Scientist: The target is a putative Se/S carrier protein-like domain-containing protein from Eubacteriales: MPYQETFDILSFRSRQHALHFAQILQDQGIPTQVMSTPKEVAVGCGLSLRFSPYMTGRILPLCRQYNTPVIGCYHVARMGANTIITRIPL

The starting nanobody, numbered sequentially along its chain, is: QVQLVESGGGLVQAGGSLRLSCAASGFTVIDYNMAWFRRAPGKEREFVAAIKGRKNTLFYTDSVKGRFTISRDHAKNTVSLQMNSLRPEDTAVYYCAAGNGESFHFDEEAYDYWGQGTRVTVSA

Backbone model:
């Protein structure tokens, strides 16, 4: 079967906001990875948090609770040569 | 001179399907970022779907994921939007758009060329 990879990202304009929110998620026991924001979703320097789609329902309410400035939230699915990116409402 | 002409709009009952087509001239669609936007009555134009690059990176708004499919045909120089499981809230004028930059693909500012629109009406 073709390789299938899915994950969600939360993208930030500020490195400080990304790292602060990463710490909030770590304190809640929610696994995330810090990564550079993919060019497909934003131009320029920025950080994103990558996480399992199963965690998005826990992560977005925390983002709203802390009023964290974000660029957006995206679902990324890769299947063979295709990449599908869906904007998730905040 | 660049031109985009949409077609395929019409009246359809909820649950039905339509296929929109956008014929491009003055450029080759596989060399451009191609998108569909829509404007519902009384609302601002919103992003629907886009396709970027020769790797077929596809973008969708959440409300159409799994129901709409964007595609392009190099031989016909067209981009299409297959719309399945249509709902009354999909009623809008649908616009084809094209851009060749690296800008953010969900925003109107990423696209330099626009068609005149084709109307889709989904009845309950």
């Amino acid at each position: 079967m073709p390789y299938q990879e899915t994950f969600d990202i939360l993208s930030f304009r500020s490195r400080q906001h990304a790292l602060h929110f990463a710490q909030i998620l770590q304190d809640q026991g929610i696994p995330t990875q810090v990564m550079s924001t993919p060019k497909e979703v934003a131009v320029g320097c920025g950080l994103s948090l990558r996480f399992s789609p199963y965690m998005t329902g826990r992560i977005l309410p925390l983002c709203r609770q802390y009023n964290t400035p974000v660029i957006g939230c995206y679902h990324v699915a890769r299947m063979g040569a295709n990449t599908i990116i869906t904007r998730i409402p905040l | 001179q660049v031109q985009l002409v949409e077609s395929g709009g019409g009246l359809v009952q909820a649950g039905g399907s339509l296929r929109l087509s956008c014929a491009a001239s003055g450029f080759t669609v596989i060399d451009y970022n191609m998108a569909w936007f829509r404007r519902a009555p009384g609302k601002e134009r919103e992003f629907v779907a886009a396709i970027k690059g020769r790797k077929n990176t596809l973008f969708y708004t959440d409300s159409v994921k799994g129901r709409f499919t964007i595609s392009r045909d190099h031989a016909k120089n067209t981009v299409s939007l297959q719309m399945n499981s249509l709902r009354p809230e999909d009623t809008a004028v649908y616009y084809c758009a094209a851009g060749n930059g690296e800008s953010f693909h969900f925003d109107e500012e990423a696209y330099d060329y626009w068609g005149q629109g084709t109307r889709v009406t989904v009845s309950a």

Colleague: All structures and binding outcomes here are computed predictions, not measurements.

Scientist: Binder Leu58 makes backbone hydrogen bonds with target Thr83 and Ile85 and rests on Ile84, while binder Phe106 lies against target Tyr74 and Arg87. Does Leu58→Asn/Phe106→Met impair binding?

Colleague: Yes, predicted binding is severely impaired, with no reliable docking arrangement. Putting a polar amide in CDR2 and removing a ring from CDR3 probably costs hydrophobic packing, though either could be responsible. The starting design stays as the parent, the design each step builds on.

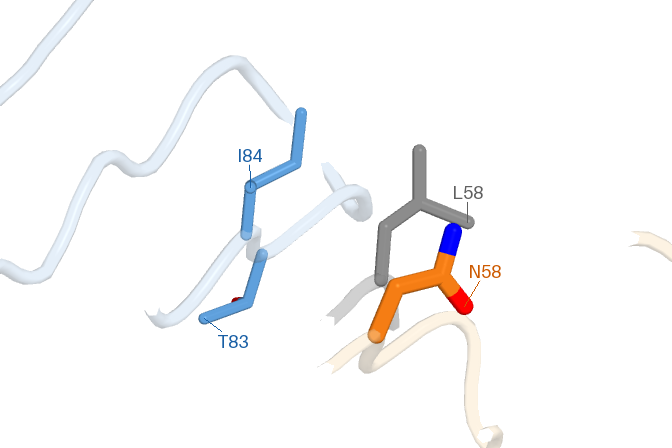
Leu58→Asn, with the old side chain gray, the new one orange, and target Thr83 and Ile84 blue. In every panel, a dashed line is a polar contact in that particular model; a bond that most other predictions lack is treated as absent in the text.

Scientist: Neither binder Arg54 in CDR2 nor Tyr111 in CDR3 steadily touches the target. How does Arg54→Gly/Tyr111→Phe alter the interaction?

Colleague: The modelled interaction is about as strong, so the parent stays. Neither replacement makes steady contact. Binder Asn56 gains target Asn82 and binder His105 gains target Val43, perhaps offsetting binder Phe104's loss of target Val41 and Ala42.

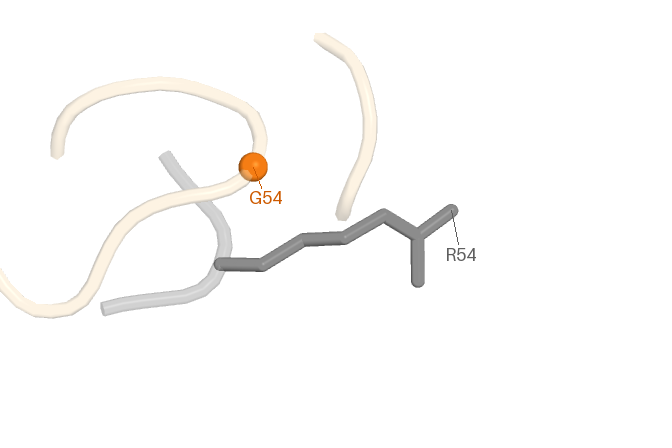
Arg54→Gly, with no target residue close enough to draw.

Scientist: Binder Thr57 in CDR2 sits against target Glu40, Thr83 and Ile85. Is Thr57→Ser/Phe106→His, which also alters the ring on target Tyr74 and Arg87, harmful or helpful?

Colleague: Very harmful in the prediction, which cannot place the binder confidently. Serine lacks threonine's methyl group and histidine is smaller and more polar than phenylalanine, so both may weaken packing.

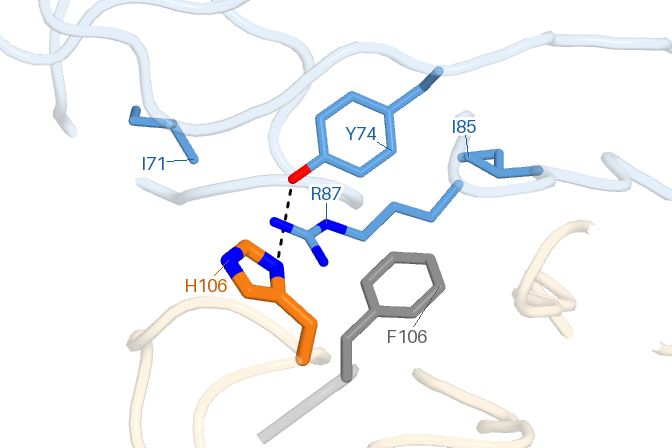
Phe106→His beside target Tyr74, Ile85 and Arg87.

Scientist: Binder Phe59 in CDR2 shares target Glu40 and Ile85 with binder Thr57. Does Thr57→Val/Phe59→His impair binding?

Colleague: Yes, expected binding falls sharply, and no dependable complex emerges. Valine keeps threonine's shape without its hydroxyl, while histidine may cover target Ile85 less well. Their effects cannot be separated.

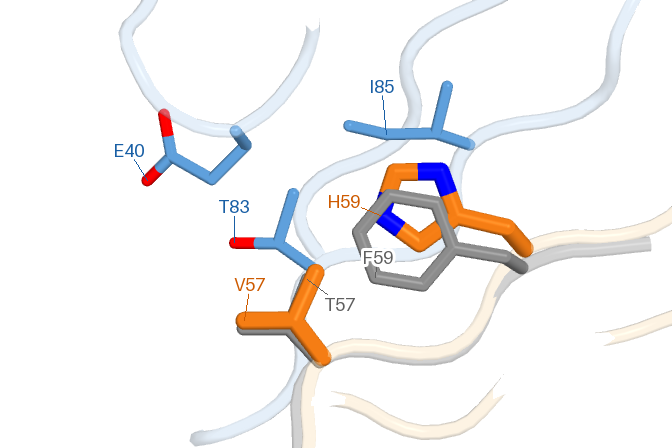
Thr57→Val/Phe59→His with target Glu40, Thr83 and Ile85.

Scientist: Binder Lys55 in CDR2 grazes target Ala81 and Asn82, and binder Phe106 covers target Tyr74 and Arg87. What does Lys55→Leu/Phe106→Glu do to the interaction?

Colleague: The computed interaction is greatly diminished, and the binder's placement is uncertain. Glutamate could in principle pair with target Arg87, but probably cannot replace a broad aromatic face.

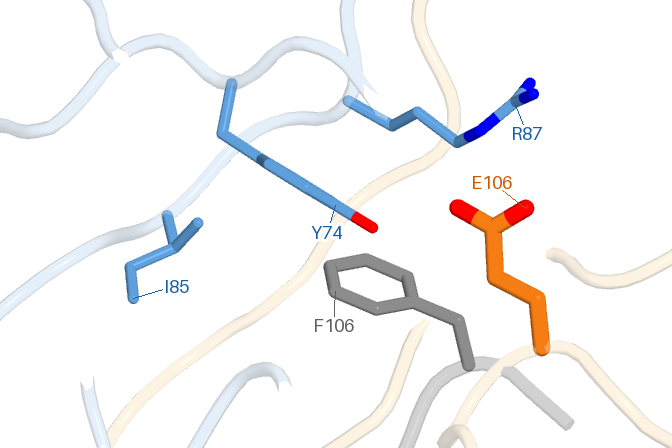
Phe106→Glu near target Tyr74, Ile85 and Arg87.

Scientist: Binder Phe104 in CDR3 touches target Val41, Ala42 and Tyr74. Is Thr57→Ile/Phe104→Val, which also replaces the threonine on target Glu40, Thr83 and Ile85, harmful or helpful?

Colleague: Neither; it is predicted to be roughly neutral and is not kept. Binder Ile57 retains target Thr83 and Ile85 but loses Glu40. Binder Val104 trades the ring's packing for a backbone hydrogen bond with target Glu40, and binder Asn56 gains target Asn82. Gains and losses may balance.

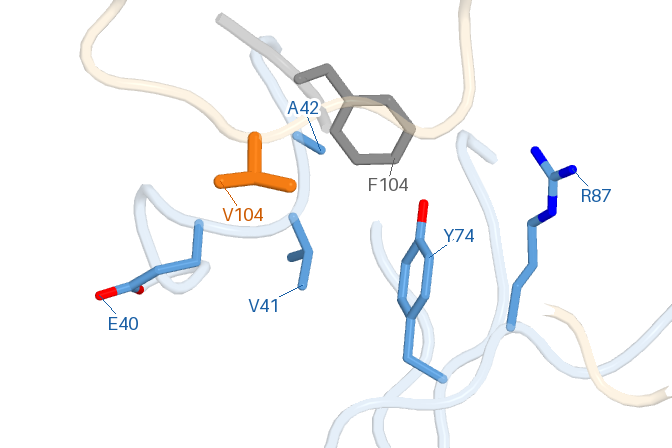
Phe104→Val among target Glu40, Val41, Ala42 and Tyr74.

Scientist: Binder Ser103 in CDR3 just brushes target Val43, and binder Thr57 adjoins target Glu40. Does Thr57→Glu/Ser103→Tyr impair binding?

Colleague: Yes, modelled binding is much weaker, without a trustworthy bound structure. The new glutamate might repel target Glu40, or the tyrosine might crowd the target loop.

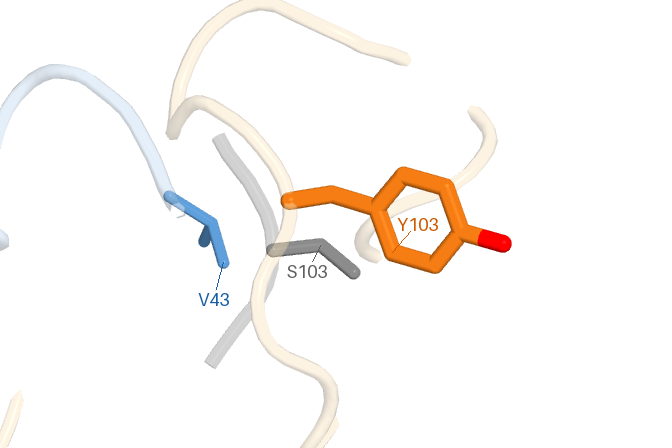
Ser103→Tyr, laid onto the parent's pose, near target Val43.

Scientist: Binder Leu58 leans on target Ile84, and binder Phe59 on target Glu40 and Ile85. How does Leu58→Ile/Phe59→Ser alter the interaction?

Colleague: The predicted interaction is diminished. Binder Ile58 keeps the backbone bonds to target Thr83 and Ile85 but loses Ile84, and binder Ser59 retains only target Ile85. Backbone pairing along this target strand seems to need side-chain support.

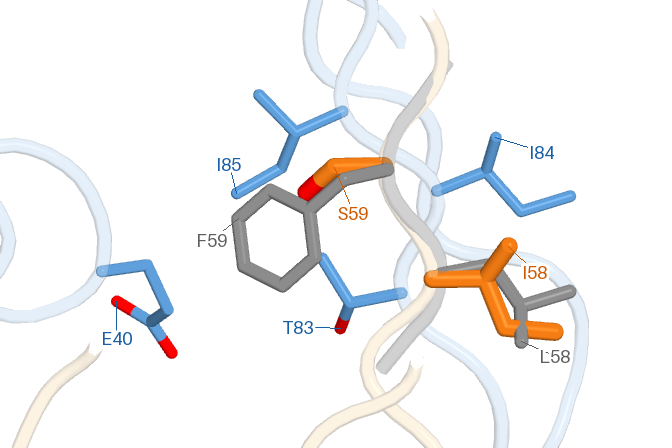
Leu58→Ile/Phe59→Ser with target Glu40, Thr83, Ile84 and Ile85.

Scientist: Binder Asp107 in CDR3 forms a salt bridge with target Arg87, which binder Phe106 also touches. Is Phe106→Gln/Asp107→Tyr harmful or helpful?

Colleague: It is computed to be very harmful, leaving no convincing binding mode. Target Arg87 loses both an aromatic neighbour and an opposite charge, which may explain it.

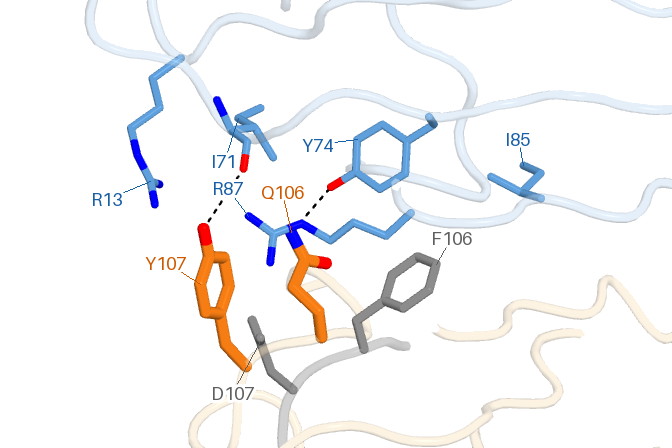
Phe106→Gln/Asp107→Tyr near target Arg13, Tyr74 and Arg87.

Scientist: Does Leu58→Thr/Phe104→Leu impair binding? The original leucine meets target Ile84, and the phenylalanine meets target Val41, Ala42 and Tyr74.

Colleague: Yes, predicted binding drops steeply, and the docking is unresolved. Since valine at binder position 104 is tolerated in another pairing, I suspect the shorter, more polar Thr58, but this step does not isolate it.

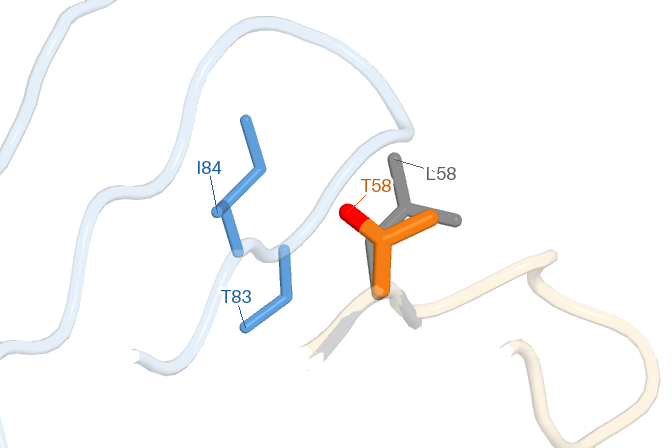
Leu58→Thr, overlaid on the parent's pose, beside target Thr83 and Ile84.

Scientist: Binder His105 in CDR3 skims target Glu40, while binder Thr57 contacts target Glu40, Thr83 and Ile85. How does Thr57→His/His105→Glu affect the interaction?

Colleague: It is expected to weaken. Binder His57 keeps target Glu40 and Thr83 but loses Ile85, and binder Glu105 only grazes target Glu40. Lost packing or neighbouring negative charges could account for it.

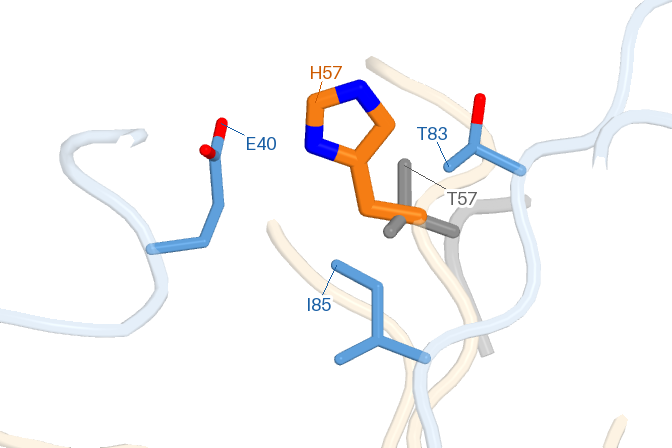
Thr57→His with target Glu40, Thr83 and Ile85.

Scientist: Binder Asn56 in CDR2 lightly touches target Asn82 and Thr83, beside binder Thr57's contacts with that strand. Is Asn56→Trp/Thr57→Ala harmful or helpful?

Colleague: Strongly harmful to the modelled complex, whose geometry becomes unreliable. Alanine probably gives up packing, and tryptophan may be too bulky for its site.

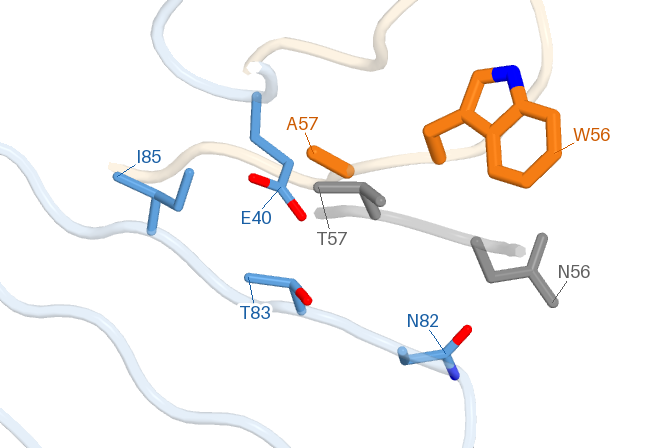
Asn56→Trp/Thr57→Ala near target Glu40, Asn82, Thr83 and Ile85.

Scientist: Does Asn56→Phe/Phe104→Trp impair binding? It enlarges both the side chain near target Asn82 and the ring on target Val41, Ala42 and Tyr74.

Colleague: Yes, predicted binding is impaired, so the starting design remains the parent. The bigger side chains may fit poorly, but without a credible placement there are no contacts to confirm that.

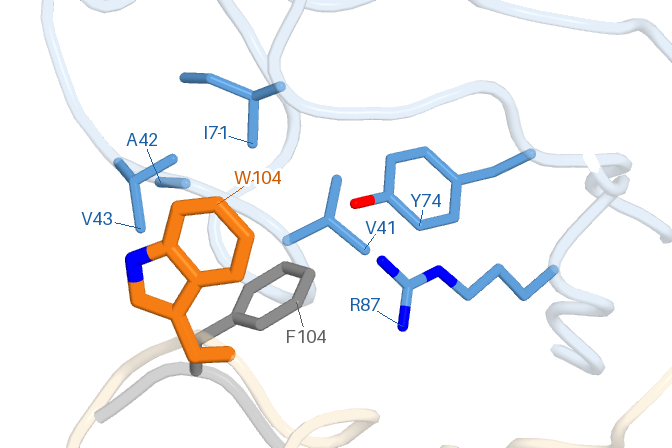
Phe104→Trp among target Val41, Ala42, Val43 and Tyr74.

Scientist: How does Asn56→Arg/Leu58→Trp alter the interaction? The asparagine hardly reaches target Asn82 and Thr83, and the leucine rests on target Ile84.

Colleague: The predicted interaction is greatly enhanced, and this becomes the parent. Binder Arg56 lies against target Ala81 and Asn82, hydrogen-bonds to Asn82 and adds a backbone bond with target Thr83. Binder Trp58 keeps the backbone pairing and spans target Asn82 and Ile84. Together they probably grip more of the strand, outweighing binder Phe104's lost contact with target Ala42.

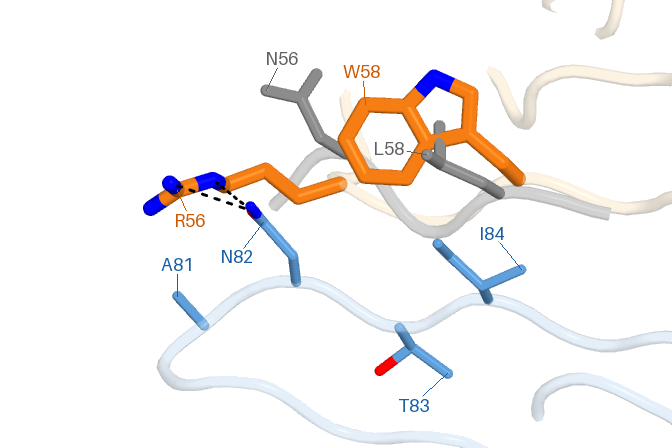
Asn56→Arg/Leu58→Trp with target Ala81, Asn82, Thr83 and Ile84.

Scientist: In this parent, binder Phe106 still covers target Tyr74 and Arg87, but binder Asp107 only brushes that arginine. Is Phe106→Tyr/Asp107→Gln harmful or helpful?

Colleague: Very harmful, by the prediction. Binder Tyr106 keeps the ring's contacts, Gln107 has no steady partner, and Phe104 exchanges target Tyr74 for Ala42. The added hydroxyl may disturb packing, or the negative charge may matter even without close contact.

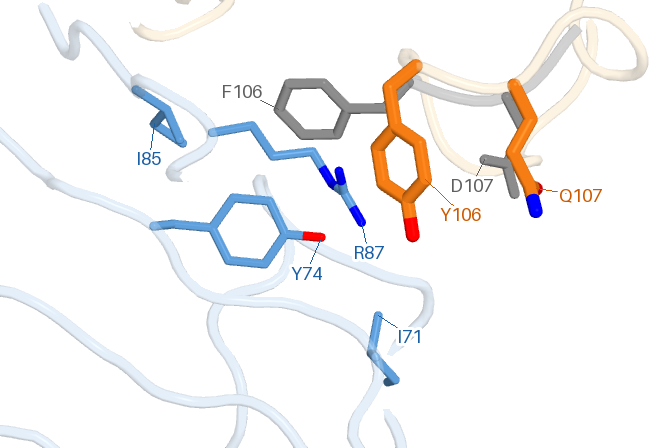
Phe106→Tyr/Asp107→Gln beside target Tyr74, Ile85 and Arg87.

Scientist: In CDR3, binder Asn100 has no stable target contact, and binder His105 just reaches target Glu40. Does Asn100→Lys/His105→Leu impair binding?

Colleague: No, it greatly improves predicted binding, and both changes join the parent. Neither new residue steadily touches the target, so their contacts don't explain the gain. An effect on loop shape or overall charge is possible.

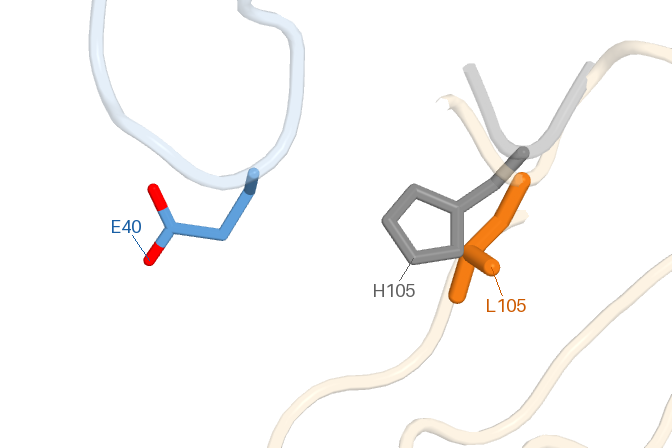
His105→Leu near target Glu40.

Scientist: Binder Phe104 now contacts target Val41, Val43, Tyr74 and Arg87, sharing Tyr74 and Arg87 with binder Phe106. What does Phe104→Arg/Phe106→Tyr do to the interaction?

Colleague: The computed interaction is diminished, so the parent stays. Binder Arg104 keeps only target Val43 from the old packing and, like binder Leu105, gains a backbone bond with target Glu40. Binder Tyr106 adds target Val41 and Ile85, hydrogen-bonding to the latter's backbone. Binder Lys52 meets target Glu40 and binder Glu102 forms a salt bridge with target Lys39, while binder Asp62 loses target Thr86. The new contacts apparently do not make up for the lost packing.

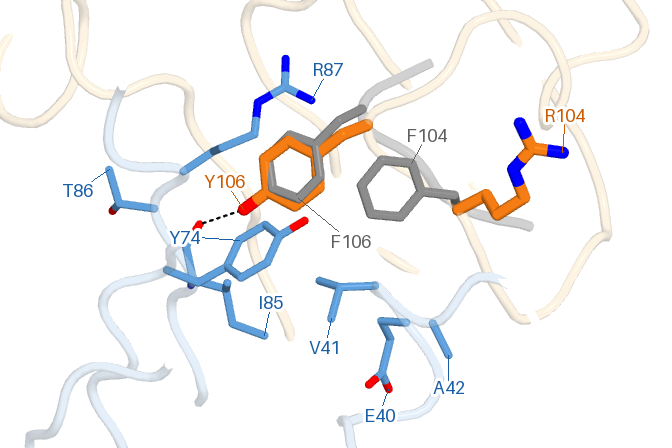
Phe104→Arg/Phe106→Tyr among target Glu40, Val41, Tyr74, Ile85 and Arg87.

Scientist: Which design comes out best overall?

Colleague: The one carrying Asn56→Arg/Leu58→Trp/Asn100→Lys/His105→Leu. It has a confidently modelled interface and is predicted to bind far better than the start. Its sequence is: QVQLVESGGGLVQAGGSLRLSCAASGFTVIDYNMAWFRRAPGKEREFVAAIKGRKRTWFYTDSVKGRFTISRDHAKNTVSLQMNSLRPEDTAVYYCAAGKGESFLFDEEAYDYWGQGTRVTVSA

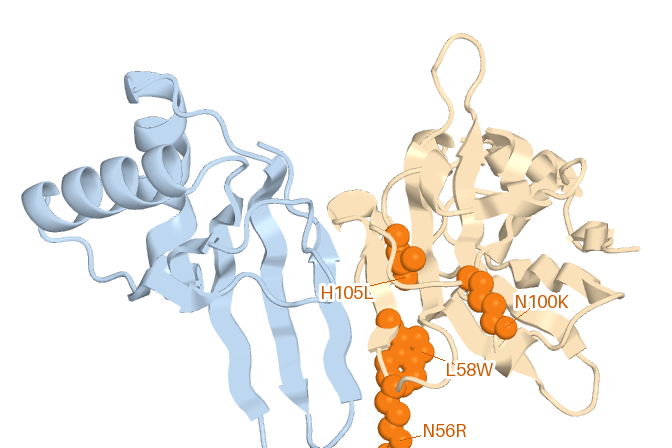
The whole final complex, with the target pale blue, the binder pale orange, and side chains that differ from the start as orange spheres.

Scientist: What does this target want from a binder?

Colleague: The predictions favor backbone pairing with target Thr83, Ile85 and Arg87, supplied by binder Arg56, Trp58, Tyr60 and Asp62. Side chains reinforce it: a long polar residue at binder position 56 paired with a broad aromatic at 58, binder Thr57 against target Thr83, and binder Phe59 over target Glu40 and Ile85. From the binder framework, Tyr60 covers target Ile84 and Lys65 meets target Thr86.

In the binder's CDR3, they favor phenylalanines at 104 and 106 against target Tyr74 and Arg87, with Asp107 retained and Lys100 and Leu105 together. Position 104 has some latitude, since valine is tolerated alongside Ile57.

They disfavor designs with small or polar residues at binder positions 58 and 59, aromatics at 56, acids near target Glu40, or replacements for binder Phe106, even tyrosine. Every step pairs two changes, so each single-position preference remains an inference.